The target was an HPt domain-containing protein with this sequence: MDQTPIKVWVDEDIAELIPGYMERRRVDLVMISEALQVEDFEKIMVIGHSMKGSGGGYGFPFISEIGRELEGHVVLKNAEGIILCRDLLEYYIRHLDILVKPSER

The starting binder, a nanobody numbered sequentially along its chain, was: EVQLVESGGGLVQPGGSLTLSCAASGFSVSNYNMAWYRQAPGKKRELVAGIFRDGVIIYMDSVKGRFTISRDNAKNSVYLQMNSLRAEDTAVYYCARSSSMVRLMKGEMDSWGQGTLVTVSS

Backbone model:
């Protein structure tokens, strides 16, 4: 069913950091859900800000875009928008196929 | 001035193929999230496939492996290659754009084409 991986090429210089980065994003999925249940929008905002600021630098501009939209929904306390951002992040991580490219020094 | 024009719909037998085209004007397809939606008779409009501005692609489960969305920035067009067509793929297919990932997921797009009819019948 899910046969179309999302291929992302990352620089070999940061490749060793990627597993830890993705594990933190998987934790974010749980934390967003839990924080929303108790209406802790400040925690969700911190998560959104971290995603927005970090995604592009690790080679994942899609994660930065999700973070940006997540922040916007947090400002509006839009639970449906927050849930959709979380779901999109989960879809992305689930289908992600990370490939390492040689450094071009 | 924003326009989306679909073409390529028609009558096809089960197992057949069609390519839908969406020619855009008034904006660059590379700057927006683009998607194909479809509406079968008596059903709600549903997302078929999307291509986000950064190139990430999503598909609904029932078309994965059979349909391919693509974008040609030079021709300012989006395509939907449909293979292994089934009767349940019969619908009016719409091209649409959005500046928002979430609005694409909700089907709340900024602009819609007029639609092109695909009929899959033996």
């Amino acid at each position: 069913m899910d046969q179309t991986p999302i291929k992302v090429w990352v620089d070999e210089d940061i490749a060793e950091l990627i597993p830890g980065y993705m594990e933190r994003r998987r934790v974010d999925l749980v934390m967003i859900s839990e924080a929303l249940q108790v209406e802790d929008f400040e925690k969700i905002m911190v998560i959104g800000h971290s995603m927005k600021g970090s995604g592009g630098g690790y080679g994942f501009p899609f994660i930065s875009e999700i973070g940006r939209e997540l922040e916007g929904h947090v400002v509006l306390k839009n639970a449906e928008g927050i849930i959709l951002c979380r779901d999109l992040l989960e879809y992305y991580i689930r289908h992600l196929d990370i490939l390492v490219k040689p450094s071009e020094r | 001035e924003v326009q989306l024009v679909e073409s390529g719909g028609g009558l096809v037998q089960p197992g057949g193929s069609l390519t839908l085209s969406c020619a855009a004007s008034g904006f660059s397809v590379s700057n927006y999230n683009m998607a194909w939606y479809r509406q079968a008779p008596g059903k709600k409009r549903e997302l078929v496939a999307g291509i986000f501005r950064d190139g990430v692609i999503i598909y609904m489960d029932s078309v994965k492996g059979r349909f391919t969305i693509s974008r040609d920035n030079a021709k300012n067009s989006v395509y939907l290659q449909m293979n292994s067509l089934r009767a349940e793929d019969t619908a009016v297919y719409y091209c649409a754009r959005s500046s928002s990932m979430v609005r694409l997921m909700k089907g709340e797009m900024d602009s819609w084409g007029q639609g092109t009819l695909v009929t899959v019948s033996s």

However plausible they sound, the structures and binding effects described here were all computed, not measured.

## Step 1: Position 105

In the modelling, changing the binder's methionine 105 to leucine appeared to boost binding. Met105, in the CDR3 loop, had only grazed target Leu88, whereas leucine rested against Leu84 on the same helix. Its compact, branched side chain probably suited this hydrophobic surface better. This variant became the template, the best design so far and the basis for further substitutions.

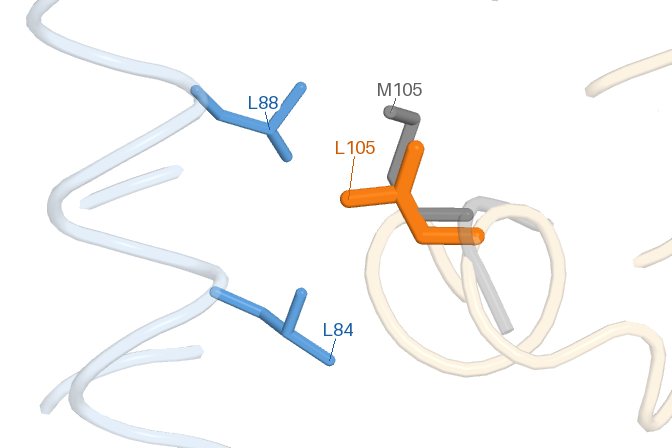
Methionine 105 to leucine, with the old side chain in gray, the new one in orange, and target Leu84 and Leu88 in blue. Throughout, dashed lines are the polar contacts of just the one model drawn; the text follows the consensus of the predictions, so the two can differ.

## Step 2: Position 52

The phenylalanine 52 to tyrosine variant showed poorer predicted binding than the template. Either ring, projecting from CDR2, lay against target Phe62 and Leu88, so the contacts did not explain the loss. The added hydroxyl may have been unwelcome among these nonpolar neighbours. Phe52 stayed.

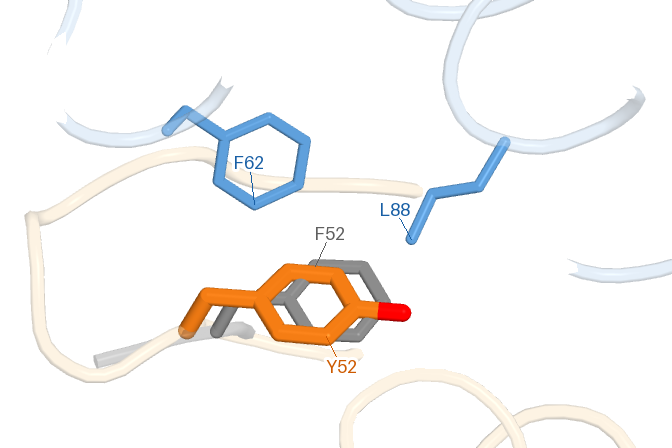
Phenylalanine 52 to tyrosine, beside target Phe62 and Leu88.

## Step 3: Positions 100 and 105

According to the prediction, the variant combining serine 100 to glutamine with leucine 105 to methionine bound far worse than the template. In CDR3, Ser100 had hydrogen-bonded to target Glu69 and Leu105 had touched target Leu84, but the variant could not be placed reliably. Restoring methionine merely undid step 1, so the size of the drop suggested that glutamine added a cost of its own. Neither was kept.

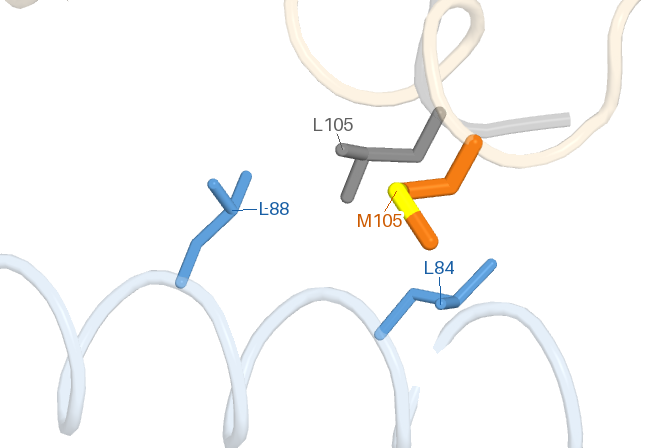
Leucine 105 to methionine near target Leu84 and Leu88, with the variant overlaid on the template's pose.

## Step 4: Position 100

It seemed from the modelling that the serine 100 to lysine variant bound much less strongly than the template. Lysine might look like a natural partner for the target's acidic Glu69, yet no dependable complex emerged. Serine's short hydrogen bond probably required a spacing that a long side chain could not reproduce, and Ser100 was retained.

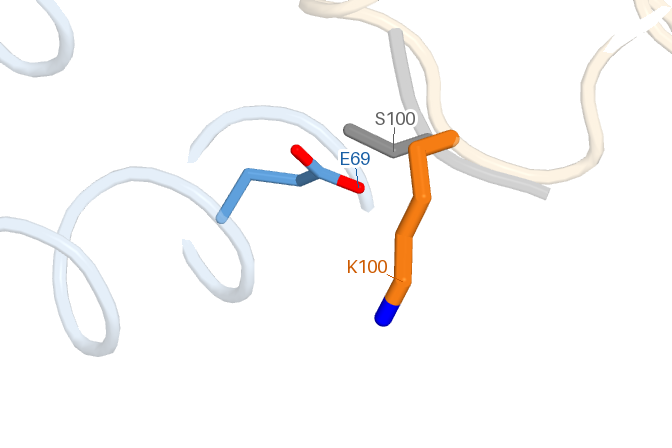
Serine 100 to lysine, beside target Glu69.

## Step 5: Positions 101 and 105

For this binder, methionine 101 to phenylalanine together with leucine 105 to methionine was predicted to hinder binding severely. In the template, Met101 of CDR3 lay among target Phe62, Glu65, Ile66, Glu69 and Leu88; the variant's position was uncertain. A rigid ring may not have fitted where flexible methionine did, although giving up Leu105 presumably contributed. The template was unchanged.

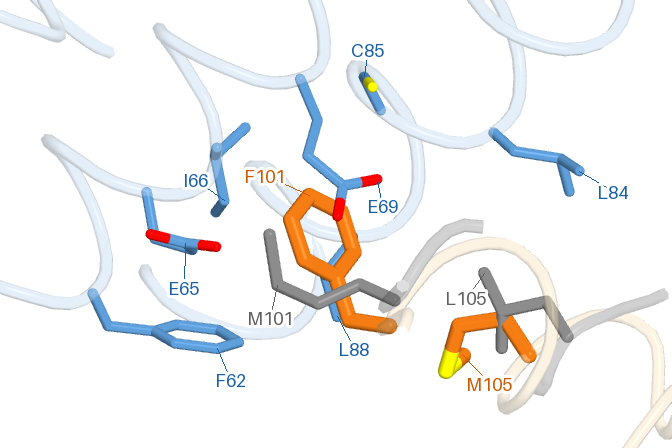
Methionine 101 to phenylalanine and leucine 105 to methionine, with target Phe62, Glu65, Ile66, Glu69, Leu84, Cys85 and Leu88.

## Step 6: Position 52

The binder with phenylalanine 52 changed to histidine fell far short of the template in predicted binding and was set aside. It had no convincing placement on the target. Histidine is aromatic, but smaller and more polar, and was probably a poor partner for target Phe62 and Leu88.

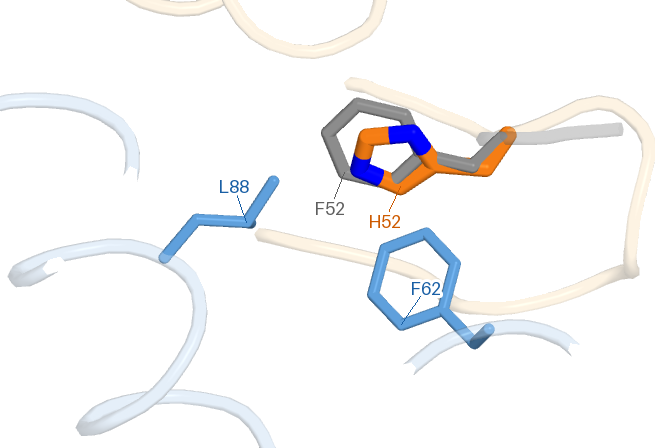
Phenylalanine 52 to histidine, beside target Phe62 and Leu88.

## Step 7: Positions 56 and 101

In the calculations, valine 56 to isoleucine with methionine 101 to phenylalanine appeared to compromise binding badly. Val56, in CDR2, had nestled against target Ile6, Phe62 and Tyr92, but the variant gave no trustworthy contacts to compare. Both substitutions added bulk around target Phe62, so either could have caused crowding. Both were dropped.

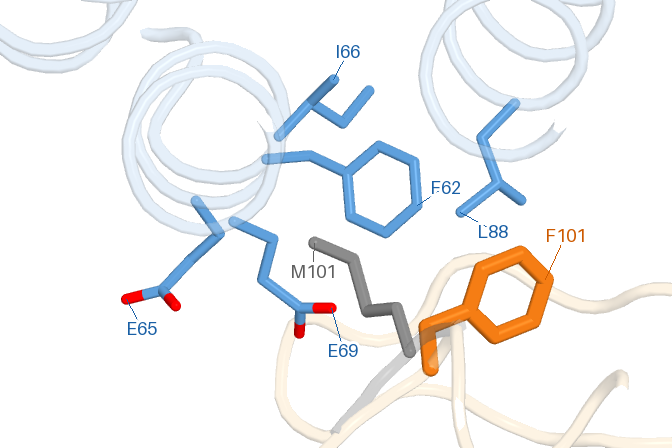
Methionine 101 to phenylalanine, overlaid on the template's pose, with target Phe62, Glu65, Ile66, Glu69 and Leu88.

## Step 8: Positions 102 and 106

The variant with valine 102 to isoleucine and lysine 106 to methionine showed much poorer computed binding. In the template's CDR3, Val102 touched target His73 and Leu84, while Lys106 leaned on Leu84 and formed a salt bridge with target Glu80. The variant's binding mode was unresolved. Uncharged methionine could not preserve that bridge, and isoleucine may have been too large, but their effects could not be separated. The template stood.

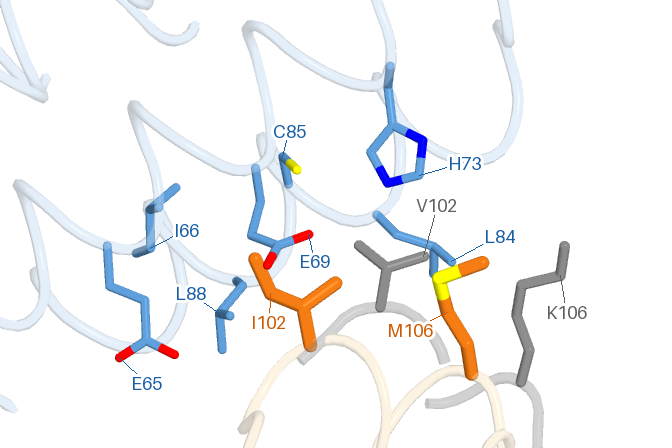
Valine 102 to isoleucine and lysine 106 to methionine, with target residues including Glu69, His73, Leu84 and Leu88.

## Step 9: Position 102

According to the prediction, the valine 102 to asparagine variant bound far worse than the template. Valine had offered a backbone hydrogen bond to target Glu69 and a nonpolar side chain to target His73 and Leu84. With asparagine, no reliable arrangement was found. Since it could in principle make the same backbone bond, its polar, differently shaped side chain was the likelier problem. Val102 remained.

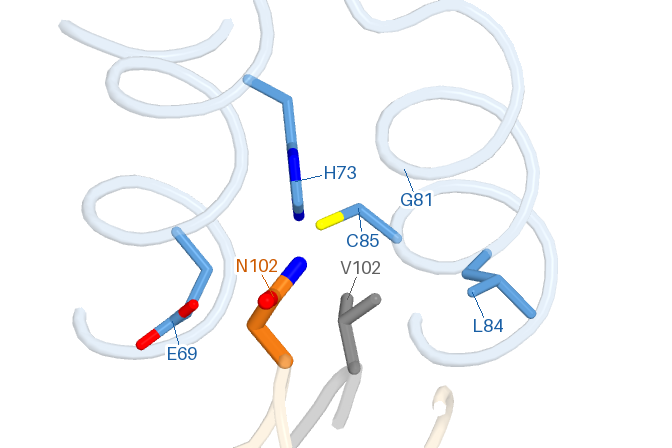
Valine 102 to asparagine, with target Glu69, His73, Gly81, Leu84 and Cys85.

## Step 10: Positions 101 and 105

With methionine 101 changed to phenylalanine and leucine 105 to asparagine, the modelled variant seemed to bind much less strongly than the template. Where it sat was unclear. The ring may have crowded the site between target Ile66 and Leu88, while the amide would have offered little to hydrophobic target Leu84. Neither substitution could be blamed alone, and neither was carried forward.

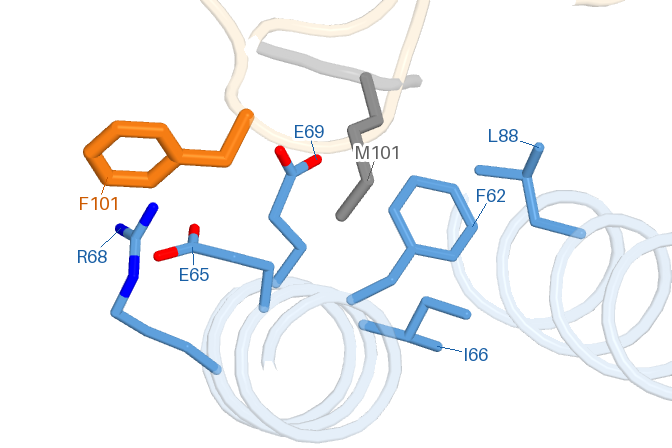
Methionine 101 to phenylalanine, superimposed on the template's pose, with target Phe62, Glu65, Ile66, Arg68, Glu69 and Leu88.

## Step 11: Positions 54 and 59

For this binder, aspartate 54 to glutamate with tyrosine 59 to asparagine was predicted to help binding greatly. In CDR2, Asp54 had touched target Pro61 and Phe62 and hydrogen-bonded to the latter's backbone. The longer glutamate kept the packing, lost the hydrogen bond and reached target Glu65, bringing like charges close together. Tyr59 had made no lasting contact in the template, whereas Asn59 lay against target Gln3 and hydrogen-bonded to it.

The added contacts may have outweighed the repulsion, but this step could not assign the gain to either substitution. The double variant became the new template.

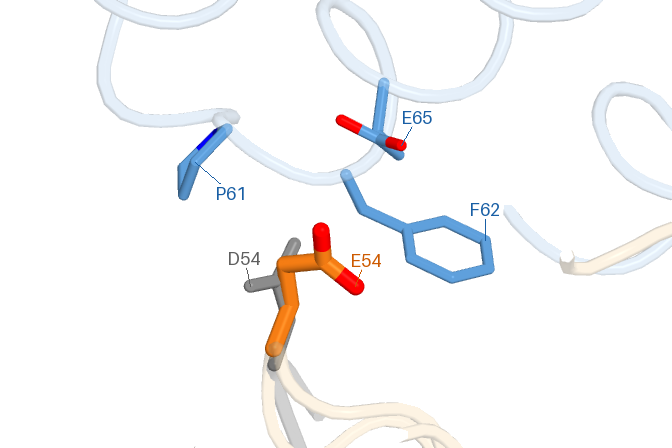
Aspartate 54 to glutamate, beside target Pro61, Phe62 and Glu65.

## Step 12: Position 100

In the modelling, serine 100 to lysine appeared to compromise the new template's binding severely. The hydrogen bond to target Glu69 disappeared, and lysine found no stable partner. The binder shifted, with CDR2 losing contacts to target Pro61 and Ile6 and gaining others to Tyr91 and Leu88. As in step 4, complementary charge apparently could not make up for a poor fit, and serine stayed.

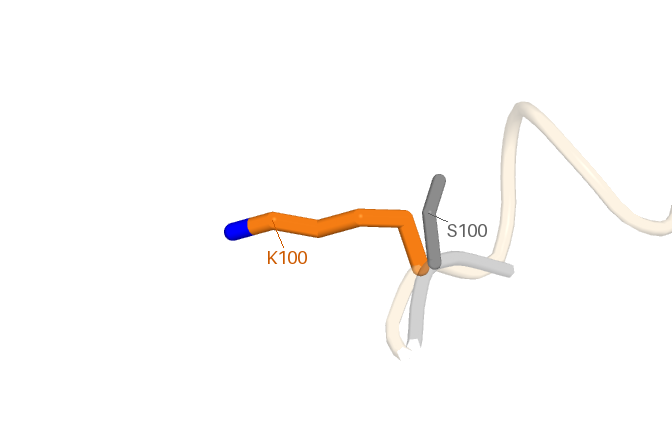
Serine 100 to lysine, with the template laid onto the variant's pose and no target residue near enough to draw.

## Step 13: Position 56

The valine 56 to methionine variant showed much poorer predicted binding. Methionine kept valine's contacts with target Ile6, Phe62 and Tyr92 and also reached Tyr91. However, binder Ile57 lost its backbone hydrogen bond to Tyr91, and binder Ile58 lost its packing there. The longer side chain seemed to gain its contact at its neighbours' expense, and Val56 was kept.

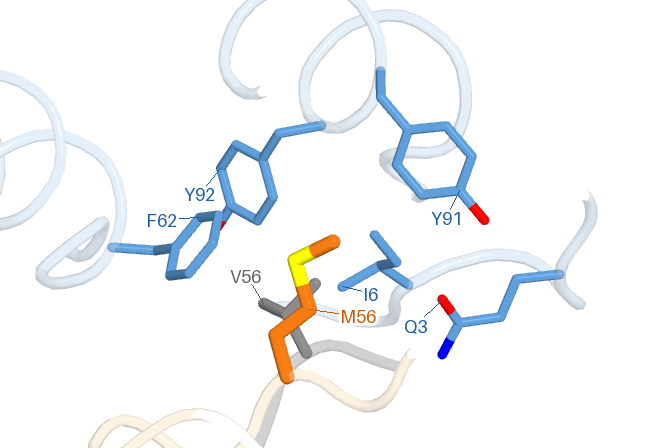
Valine 56 to methionine, with target Gln3, Ile6, Phe62, Tyr91 and Tyr92.

## Step 14: Position 59

According to the prediction, the asparagine 59 to serine variant bound about as well as the template. Serine gave up both the hydrogen bond and the packing with target Gln3, so these were probably worth little. The gain in step 11 may therefore have come from Glu54 or from removing Tyr59. The template retained Asn59.

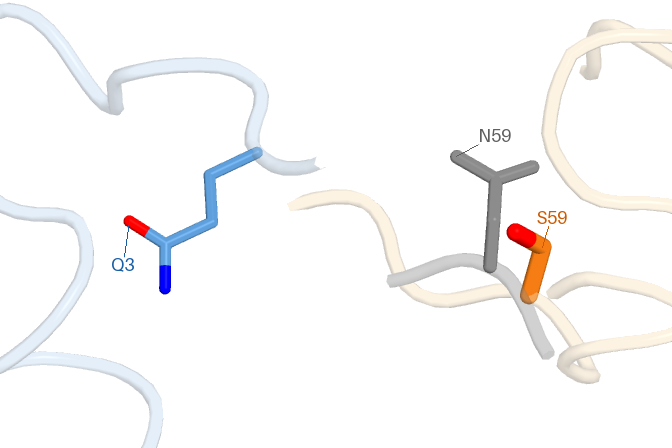
Asparagine 59 to serine, beside target Gln3.

## Step 15: Positions 52 and 101

It seemed from the calculations that the variant pairing phenylalanine 52 to leucine with methionine 101 to phenylalanine bound far less strongly than the template. Both original residues had pressed on target Phe62 and Leu88, and the variant could not be positioned with confidence. Moving the ring from one loop to the other apparently failed to rebuild this shared hydrophobic cluster. The pair was discarded.

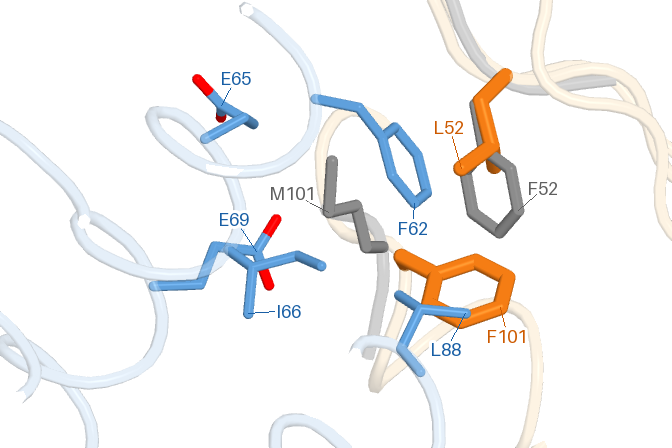
Phenylalanine 52 to leucine and methionine 101 to phenylalanine, overlaid on the template's pose, with target Phe62, Glu65, Ile66, Glu69 and Leu88.

## Step 16: Positions 58 and 101

The binder with isoleucine 58 changed to threonine and methionine 101 to leucine was predicted to underperform the template by a wide margin. Ile58 had rested on target Tyr91, whereas the smaller, more polar threonine only brushed target Met1, Gln3 and Tyr91. Leu101 kept all of methionine's partners. The lost packing at position 58 was thus a plausible cause, though leucine could have fitted less well among the same neighbours. Neither was adopted.

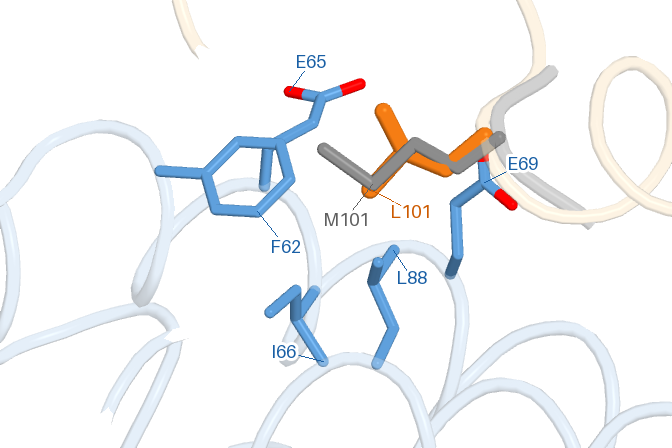
Methionine 101 to leucine, with target Phe62, Glu65, Ile66, Glu69 and Leu88.

## Step 17: Position 52

In the modelling, phenylalanine 52 to isoleucine appeared to weaken binding sharply. No credible complex emerged, suggesting that hydrophobicity alone was insufficient and that target Phe62 and Leu88 were better matched by a flat ring. The template kept Phe52.

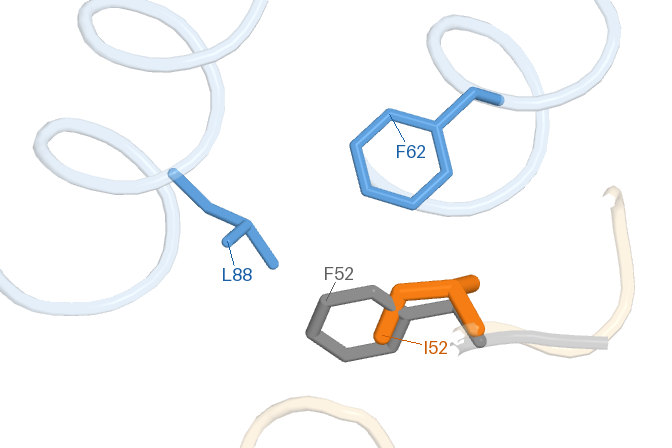
Phenylalanine 52 to isoleucine, superimposed on the template's pose, beside target Phe62 and Leu88.

## The best design and what the target wanted

The best design in the series was the template from step 11. It carried methionine 105 to leucine, aspartate 54 to glutamate and tyrosine 59 to asparagine, and was predicted to bind far better than the start, through a confidently modelled interface.

Its sequence was: EVQLVESGGGLVQPGGSLTLSCAASGFSVSNYNMAWYRQAPGKKRELVAGIFREGVIINMDSVKGRFTISRDNAKNSVYLQMNSLRAEDTAVYYCARSSSMVRLLKGEMDSWGQGTLVTVSS

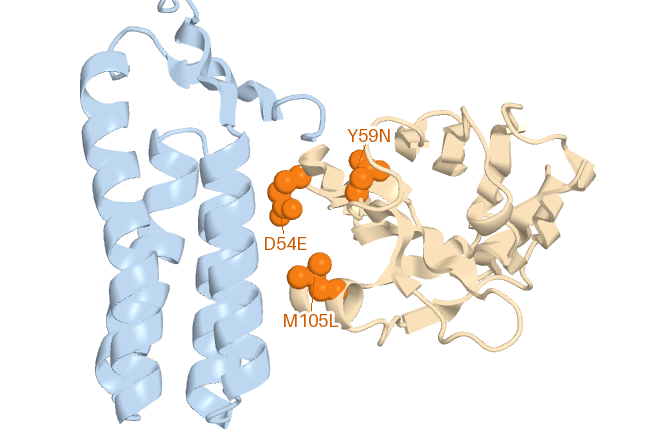
The final complex, with the target in pale blue, the binder in pale orange and the side chains that differ from the start as orange spheres.

The predictions favored closely fitted nonpolar side chains against the target's helices. On the binder, that meant an unmodified phenyl ring at position 52 for target Phe62 and Leu88, small valines at 56 and 102, and leucine at 105 for target Leu84. Flexible Met101, hydrophobic Ile58 and positively charged Lys106 also looked worth preserving, although each was changed only alongside another residue.

Among the binder's polar positions, the predictions favored a short hydrogen-bonding serine at 100, facing target Glu69, and glutamate at 54 in combination with either asparagine or serine at 59. They disfavored long side chains at 56 and 100, added polarity at 52 and 102, loss of the ring at 52 and, less certainly, a ring at 101.